The target is a metalloendopeptidase from Clupeocephala, or possibly one domain of it: MESRASLSVLALLLGFSQALHLDQPQHVDITTQILTTNNGSSELLLEGDILLPRNRNALVCATKNCFWNKSSNGLVEVPFTLSRVFSSSDRTVIDNAMATFRSKTCISFVPRTNQTDYLSIESKDGCYSNLGRTGGAQVVSLKRLGCVYYGIVEHELNHALGFYHEHTRSDRDQYVTINWENINPEMQANFNLQKTNNLNTLYDYSSVMHYGKTAFSVNGQDTITPIPDPSVKIGQRDELSAIDILRINTLYKC

The starting design is a 65-residue minibinder: EKYVTFELNEEVLGMSEEELREFLAEKFAEEGAELPDDIFEEAYKLQEMMKKKGLKAQPIFIPVQ

Computed backbone of the complex, before any changes:
């Protein structure tokens, strides 16, 4: 009697345990899952998750300072508001992601009081962010279903600090092959090179800013292939890499 | 294809500056190349930051001419 009940509970728990791994990729990379989530957004999204200002373009960043200012205490304080729709568990994930920046860099996300420039962290229809400091309130969207995960939050916050995706680095062609034939033709511009300051840092396949292998694929085949070893892992959203952190510290002179 | 590859693991992170230079110089020599000074300076800066901040190992790939 106890053995039969134990077997039934074990089978139920095993089934329940498998369902609890919903945050893991299930035959597609996490980048593709995020981009699919963003497909429901009506926003103009460069590279899939970089929100372009309605009345502005990337040239605004090229003609003025798009970086957050360092304060007299040596920290780069980035004010933010957090939508009331986020649960306590959502807020814990977001706070843990912000805390990593405080512990590993001089970036300090602080609750907004009266600052003019700040991040408005909201649950809109996708995972996306403006690039760098745009002036005024700027949206970081973390849709509650699909985006409130530690590494995805770090990824979007890193956009807000002024970082593009890795695969659009000016030197990317030495490190990856773009398989254009496998990319949705309407989305091919998301693989165009950006004029990046690479901060004299190495290309980083492990960057939280790197696309996965099948991003924007029309046929499920790879759109990005690492060179020279195509088996190198790309597209992780677990955490900031060591080079991600180096880039922040270099750019902001931490 | 000619790439220098290595992992910034605990062994590499534990190297002195001179040991790191010798390690990387050997890796470049295996590919028929000399270790450029700017590549060494970048690798050393990264090693120092990773030790100071306690960051996880990651693979490094450097193309050579």
């Amino acid at each position: 009697m106890e053995s039969r009940a134990s077997l039934s509970v074990l089978a139920l728990l095993l089934g329940f345990s498998q369902a609890l791994h919903l945050d893991q990729p299930q035959h597609v990379d996490i980048t593709t899952q995020i981009l699919t989530t963003n497909n429901g957004s009506s926003e103009l999204l460069l590279e899939g998750d970089i929100l372009l200002p309605r009345n502005r373009n990337a040239l605004v960043c090229a003609t003025k300072n798009c970086f957050w200012n360092k304060s007299s205490n040596g920290l780069v304080e980035v004010p933010f508001t957090l939508s009331r729709v986020f649960s306590s568990s959502d807020r814990t994930v977001i706070d843990n992601a912000m805390a990593t920046f405080r512990s590993k860099t001089c970036i300090s996300f602080v609750p907004r009081t009266n600052q003019t420039d700040y991040l408005s962290i909201e649950s809109k229809d996708g995972c996306y962010s403006n690039l760098g400091r745009t002036g005024g309130a700027q949206v970081v969207s973390l849709k509650r279903l699909g985006c409130v995960y530690y590494g995805i939050v770090e990824h979007e916050l890193n956009h807000a600090l002024g970082f593009y995706h890795e695969h659009t680095r000016s030197d990317r062609d030495q490190y990856v092959t773009i398989n254009w034939e496998n990319i949705n033709p309407e989305m091919q511009a998301n693989f165009n090179l950006q004029k990046t300051n690479n901060l004299n840092t190495l290309y980083d396949y492990s960057s939280v800013m790197h696309y996965g292998k099948t991003a924007f694929s029309v046929n499920g085949q790879d759109t990005i292939t690492p060179i020279p070893d195509p088996s190198v892992k790309i597209g992780q959203r677990d955490e900031l890499s060591a080079i991600d952190i180096l880039r922040i510290n270099t750019l902001y002179k931490c | 294809e000619k790439y220098v590859t290595f992992e910034l693991n605990e062994e590499v992170l534990g190297m002195s500056e001179e040991e790191l230079r010798e390690f990387l110089a050997e890796k470049f020599a295996e590919e028929g190349a000399e270790l450029p000074d700017d590549i060494f300076e970048e690798a050393y800066k990264l090693q120092e930051m990773m030790k100071k901040k306690g960051l996880k190992a990651q693979p490094i790939f450097i193309p050579v001419q």

On the target, the site includes a helix bearing the nonpolar Ala242, Ile243, Ile245 and Leu246, and a loop running from Asn200 to Ser206. Around them lie Lys104, Gln174, Tyr175, Ile227, Pro228 and Val232. None of these binders has been made or tested, so every structure and outcome is a prediction. Each trial edits the best design so far, called the parent, and is judged against it. The starting design has no reliable placement on the target.

What happens when p.Lys45Phe puts an aromatic ring in the binder's third helix, replacing a lysine whose contacts are unknown? The modelled interaction gets weaker. The variant cannot be placed reliably either, so there are no contacts to explain the result.

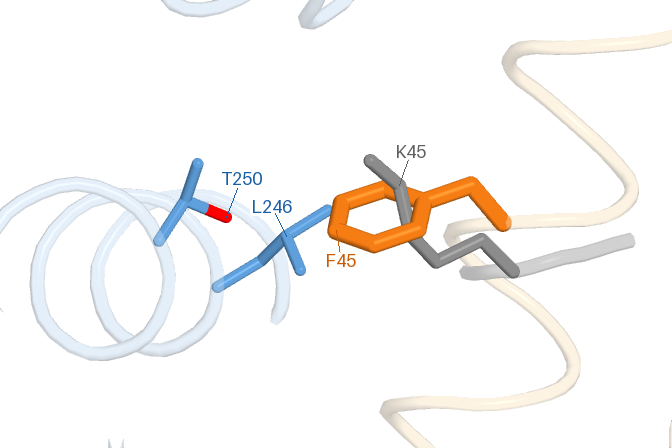
The edit p.Lys45Phe, with the old side chain in gray, the new one in orange, and target Leu246 and Thr250 in blue. The close-ups each come from a single predicted structure, whose polar contacts are dashed; the text counts only contacts that most of the models share.

How does p.Gln58His fare in the binder's second strand, where the glutamine has no established partners? It weakens the modelled interaction. Histidine offers a different hydrogen-bonding geometry, but with the pose unsettled we cannot tell whether that matters.

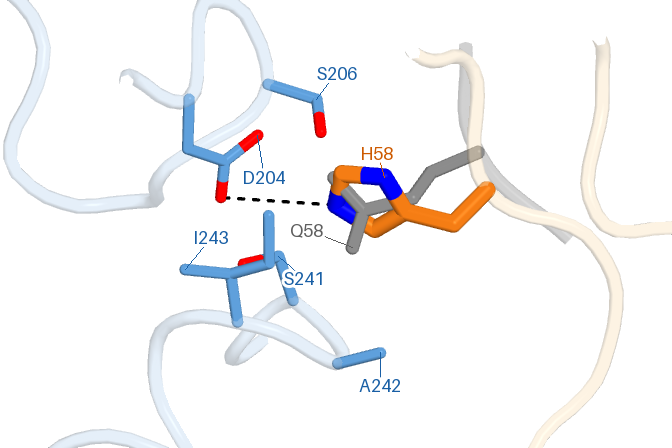
The edit p.Gln58His with target Asp204, Ser206, Ala242 and Ile243.

What about reversing a charge in a binder loop with p.Lys56Glu, again with no known contacts to go on? The modelled interaction comes out weaker. No dependable pose emerges to suggest why, and the starting design remains the parent.

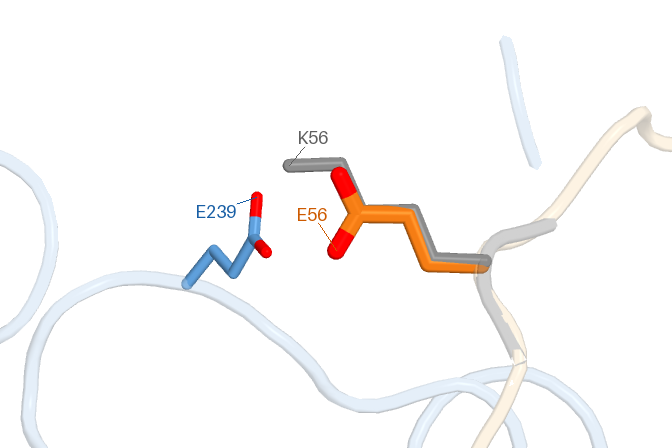
The edit p.Lys56Glu with target Glu239, the old binder laid onto the new pose.

What does p.Glu42Leu do, trading a third-helix glutamate of uncertain contacts for a nonpolar side chain? The modelled interaction gets stronger. The binder now takes a well-defined pose, with Leu42 against target Asn200, Thr201 and Leu202. Leucine probably suits this spot because it can cover the loop without the cost of burying a charge. This variant becomes the parent.

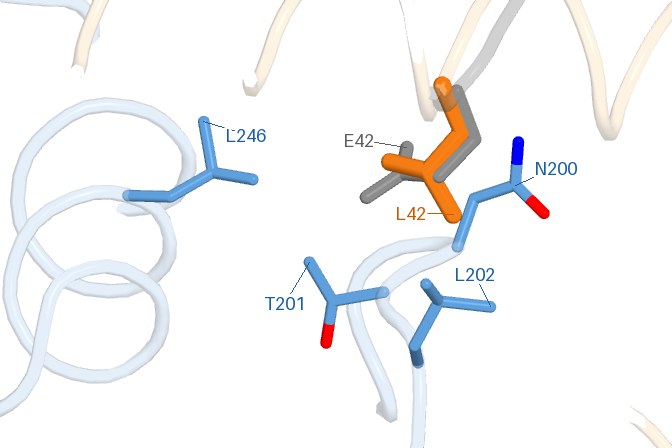
The edit p.Glu42Leu with target Asn200, Thr201, Leu202 and Leu246.

One helical turn along, binder Leu46 nestles against target Ala242, Ile243 and Leu246. What follows from p.Leu46Asn? The modelled interaction becomes much weaker, and the pose is no longer certain. Asparagine is close to leucine in size, but its amide would probably give up water here without finding polar partners.

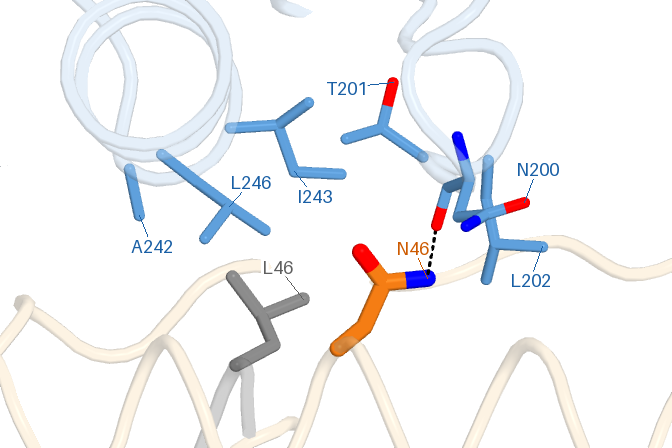
The edit p.Leu46Asn with target Leu202, Ala242, Ile243 and Leu246.

In this parent, binder Gln58 hydrogen-bonds to target Asp204 and the backbone of Ala242, while resting on Ile243. How does p.Gln58Tyr compare? Its modelled interaction is far weaker, with no trustworthy placement. Tyrosine can form hydrogen bonds too, but a hydroxyl at the end of a bulky ring is unlikely to reach the same partners as glutamine's amide.

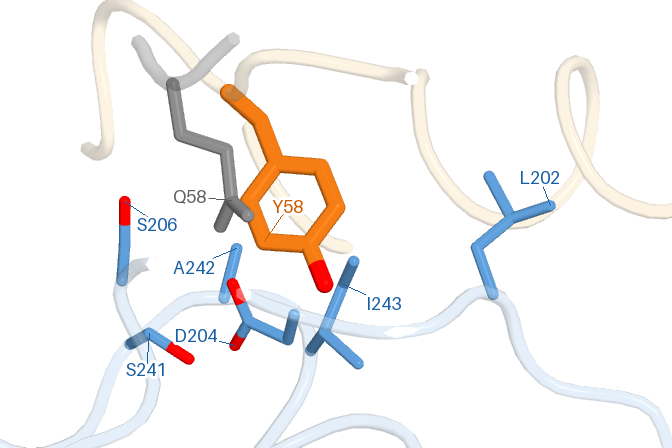
The edit p.Gln58Tyr, laid onto the parent's pose, with target Asp204, Ser206, Ala242 and Ile243.

Return to binder Leu42, lying against the target loop from Asn200 to Leu202. What would you expect of p.Leu42Arg? The modelled interaction weakens sharply, and the binder loses its defined pose. Both glutamate and arginine do worse than leucine here, which suggests that the spot prefers a nonpolar group to a charge of either sign.

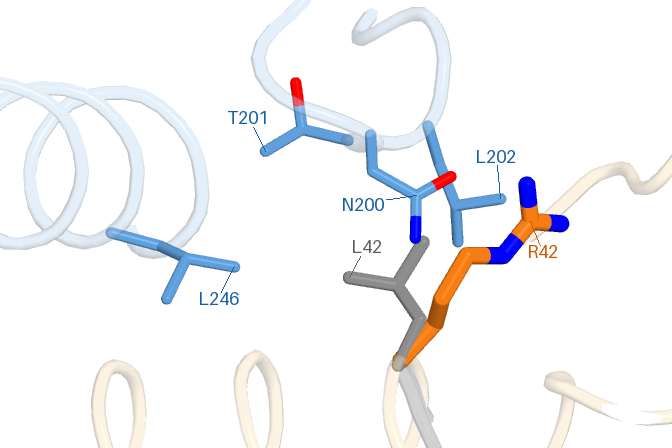
The edit p.Leu42Arg, laid onto the parent's pose, with target Asn200, Thr201 and Leu202.

Suppose binder Leu46 stays hydrophobic but grows. How does p.Leu46Phe do where leucine meets target Ala242, Ile243 and Leu246? The result is a much weaker modelled interaction and an unresolved pose. Taken with the asparagine variant, this suggests that the position needs the proper shape as well as nonpolar character, and that a broad ring fits poorly.

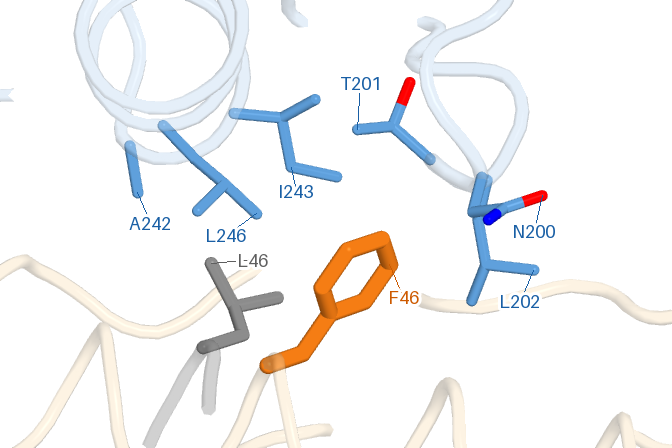
The edit p.Leu46Phe with target Leu202, Ala242, Ile243 and Leu246.

Binder Met49 lies across target Ala242, Ile245 and Leu246. What comes of exchanging one long, flexible side chain for another in p.Met49Arg? The modelled interaction gets far weaker. No reliable contacts remain to inspect, but the likely difficulty is bringing a charged guanidinium group onto the nonpolar face of the target helix.

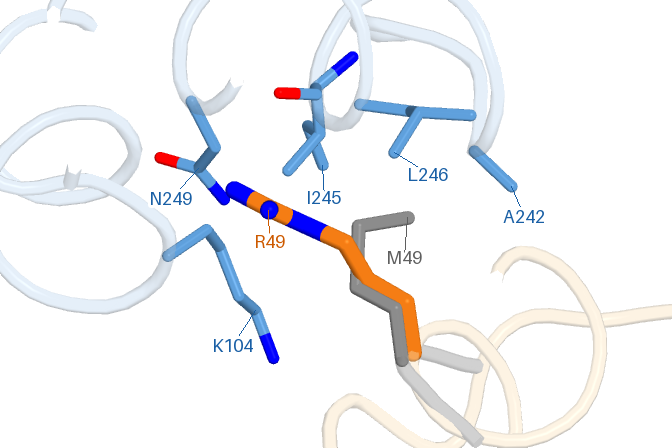
The edit p.Met49Arg, laid onto the parent's pose, with target Ala242, Ile245 and Leu246.

In the loop after the third helix, binder Leu55 touches target Lys104, Ala242 and Ile245. Which way does p.Leu55Trp move things? Toward a weaker modelled interaction, with the placement now in doubt. Tryptophan offers more surface, but its rigid indole may be too large for the space that leucine fills.

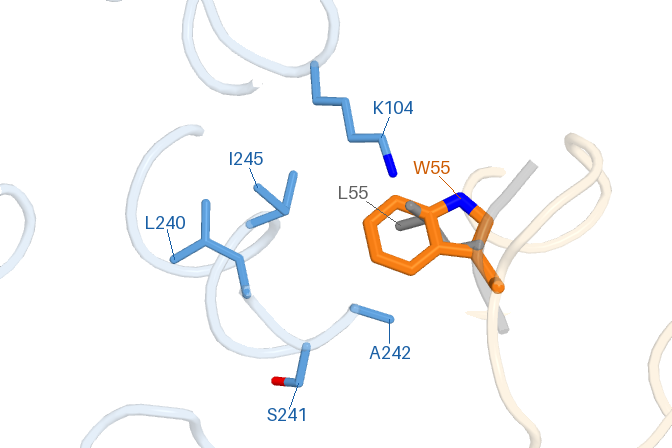
The edit p.Leu55Trp with target Lys104, Ala242 and Ile245.

Binder Met50 contacts target Ala242. What is the effect of p.Met50Arg? It greatly weakens the modelled interaction and leaves the binder without a settled position. Alanine's methyl group offers nothing to offset a charge, so methionine probably supplies a nonpolar cover that arginine cannot.

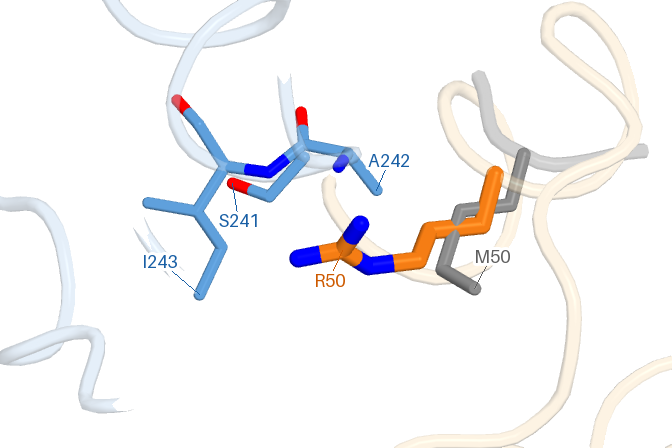
The edit p.Met50Arg, laid onto the parent's pose, with target Ser241, Ala242 and Ile243.

Over in the first strand, binder Tyr3 hydrogen-bonds to the backbone of target Gln174 and leans on Ile227 and Pro228. What happens with p.Tyr3Trp? The modelled interaction gets much stronger. Trp3 gives up the hydrogen bond, keeps its contacts with Ile227 and Pro228, and also reaches target Tyr175. The broader aromatic surface seems to more than repay the lost bond. The edit joins Leu42 in the parent.

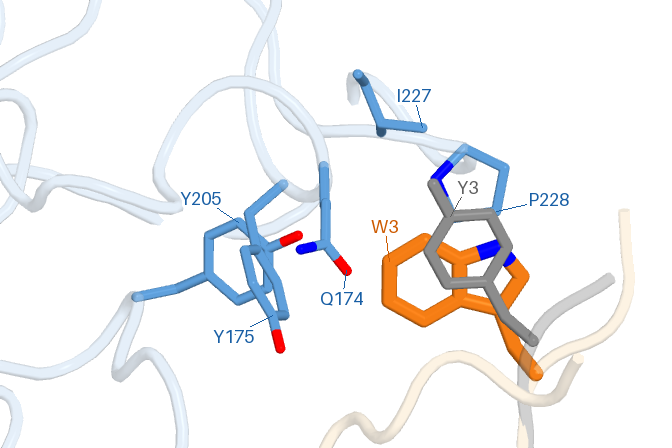
The edit p.Tyr3Trp with target Gln174, Tyr175, Ile227 and Pro228.

Binder Gln58 now hydrogen-bonds to target Asp204 and the backbones of Ala242 and Ile243, and still rests on Ile243. Where does p.Gln58Ile lead? To a far weaker modelled interaction and no dependable pose. Isoleucine's side chain cannot form hydrogen bonds. Since histidine and tyrosine also fall short of their parents, glutamine's particular reach and amide geometry appear to matter.

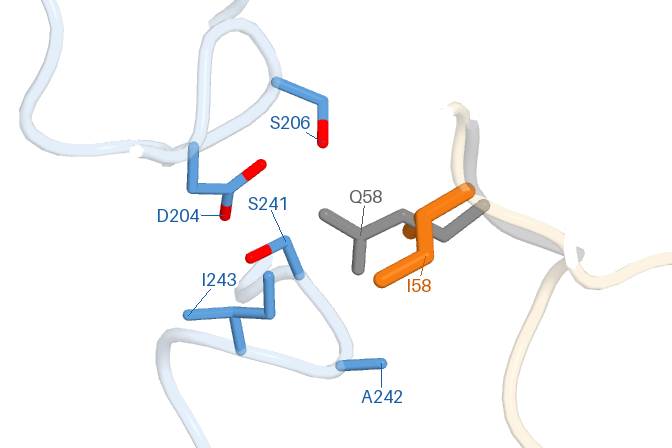
The edit p.Gln58Ile with target Asp204, Ser206, Ala242 and Ile243.

With binder Met49 lying on target Ile245 and Leu246 in this parent, how does p.Met49Tyr turn out? The modelled interaction is much weaker, and the placement becomes unreliable. Tyrosine is uncharged, so charge cannot be the whole story at this position. A stiff ring with a polar tip probably adapts to the helix less well than methionine does.

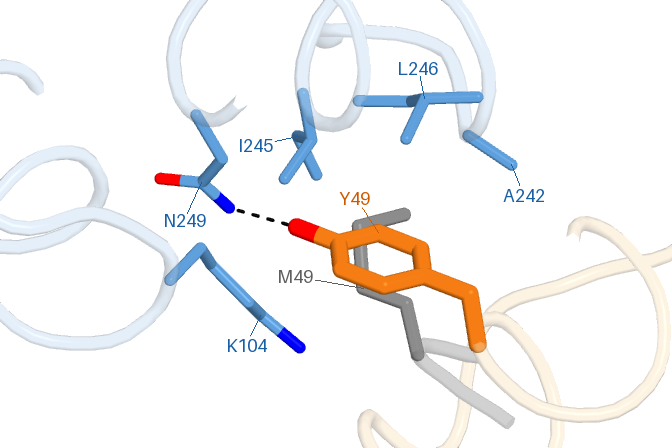
The edit p.Met49Tyr with target Ile245, Leu246 and Asn249.

Binder Lys53 lies against target Lys104 and hydrogen-bonds to it through its own backbone. What does removing the side chain with p.Lys53Gly do? The modelled interaction weakens greatly. The backbone bond survives, but the packing against Lys104 goes, as does the bond from binder Gln58 to the backbone of target Ile243. Binder Gln58 gains contact with target Ser206, and binder Phe61 with target Pro228 and Asp229, evidently without making up the difference. Lost packing and glycine's tendency to loosen helices may both contribute.

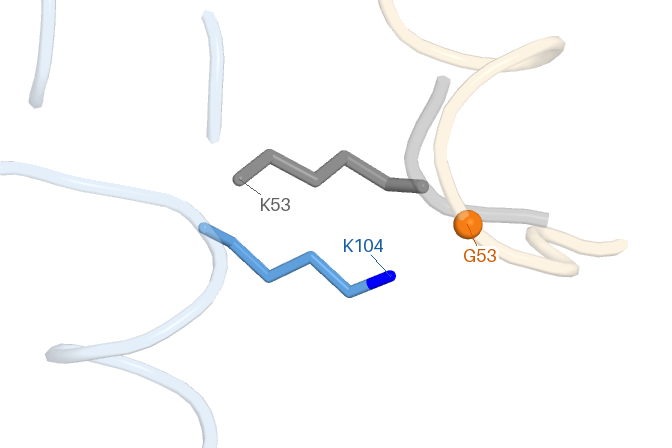
The edit p.Lys53Gly with target Lys104, the old binder laid onto the new pose.

In the second strand, binder Pro63 sits against target Tyr175. What would you expect of p.Pro63His? The modelled interaction becomes far stronger. His63 only grazes target Gln174 and Tyr175, so its own contacts do not explain the gain. Elsewhere, binder Gln58 adds a hydrogen bond to target Ser206 and packing against Ala242, and binder Pro59 meets Ser206, while a salt bridge between binder Lys56 and target Glu239 disappears. Replacing proline may let the strand settle more favorably. This edit is carried forward too.

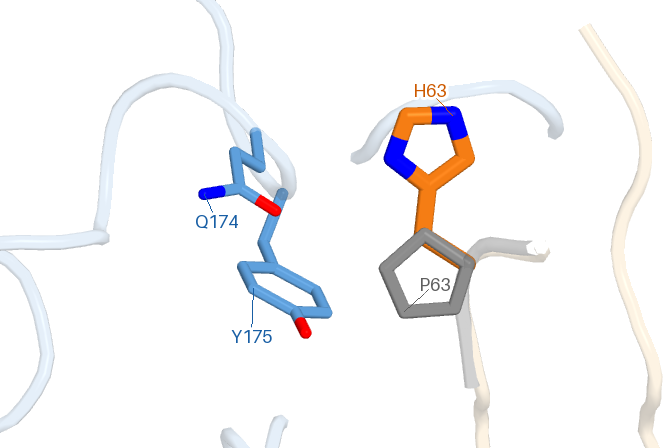
The edit p.Pro63His with target Gln174 and Tyr175.

Binder Trp3 covers target Tyr175, Ile227 and Pro228. How does the design respond to p.Trp3Glu? With a much weaker modelled interaction and an uncertain pose. A smaller, charged side chain presumably cannot cover this largely nonpolar patch as tyrosine or, better still, tryptophan can.

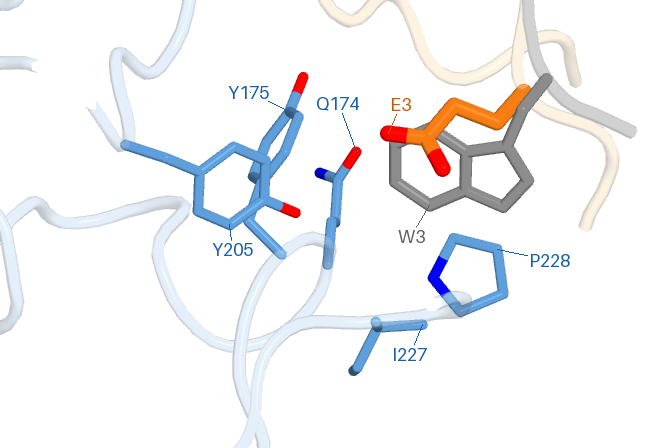
The edit p.Trp3Glu, laid onto the parent's pose, with target Tyr175, Ile227 and Pro228.

What about p.Met49Phe, which puts a ring with no hydroxyl where the binder's methionine touches target Ala242, Ile245 and Leu246? The modelled interaction gets weaker, though the pose stays well defined. Phe49 keeps Ile245 and Leu246 but exchanges Ala242 for target Asn249. Binder Lys53 gains a hydrogen bond to the backbone of target Lys104, while binder Leu42 loses target Thr201 and Leu202, and binder Lys45 loses target Leu246. A nonpolar ring seems better tolerated than arginine or tyrosine, yet its bulk may shift the binder's helix. The parent stays.

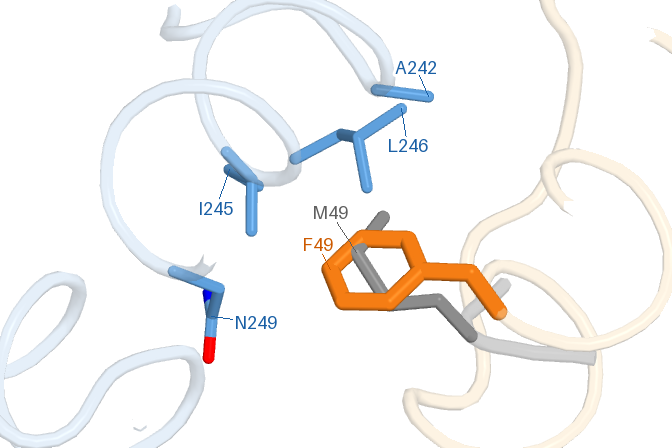
The edit p.Met49Phe with target Ala242, Ile245, Leu246 and Asn249.

The best design of the series carries p.Tyr3Trp + p.Glu42Leu + p.Pro63His, and its modelled interaction is far stronger than that of the start, with a well-defined interface. Its sequence is: EKWVTFELNEEVLGMSEEELREFLAEKFAEEGAELPDDIFELAYKLQEMMKKKGLKAQPIFIHVQ

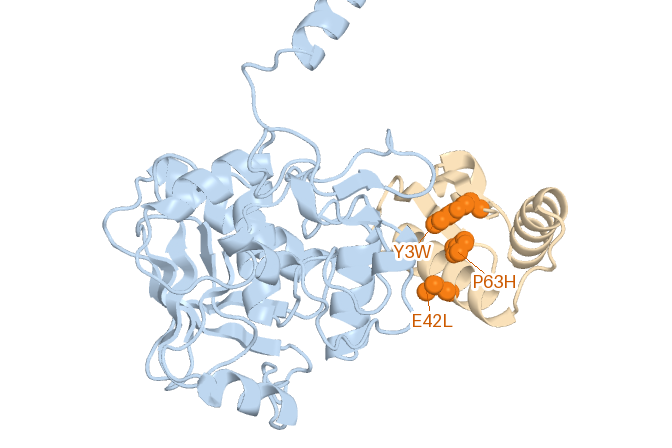
The whole final complex, with the target in pale blue, the binder in pale orange, and the side chains that differ from the start as orange spheres.

So what does this target want from a binder? The predictions favor a nonpolar face, with binder Leu42 on target Thr201 and Leu202, and binder Leu46, Met49, Met50 and Leu55 on the target helix from Ala242 to Leu246. At its edges, binder Lys45 and Lys53 lie against target Leu246 and Lys104, respectively. They also favor a large aromatic at binder position 3, preferably tryptophan, and glutamine at 58 to bond with target Asp204, Ser206 and the helix backbone.

Along the second strand, histidine is preferred to proline at 63. Nearby, binder Ile60 and Ile62 meet target Leu202, binder Phe61 meets target Tyr205 and Val232, and binder Gln65 bonds to target Gln174, though no trial varies these. In the binder, the predictions argue against charge at 3, 42, 49 and 50, a polar side chain at 46, bulky rings at 46, 49 and 55, glycine at 53, and giving up the glutamine at 58.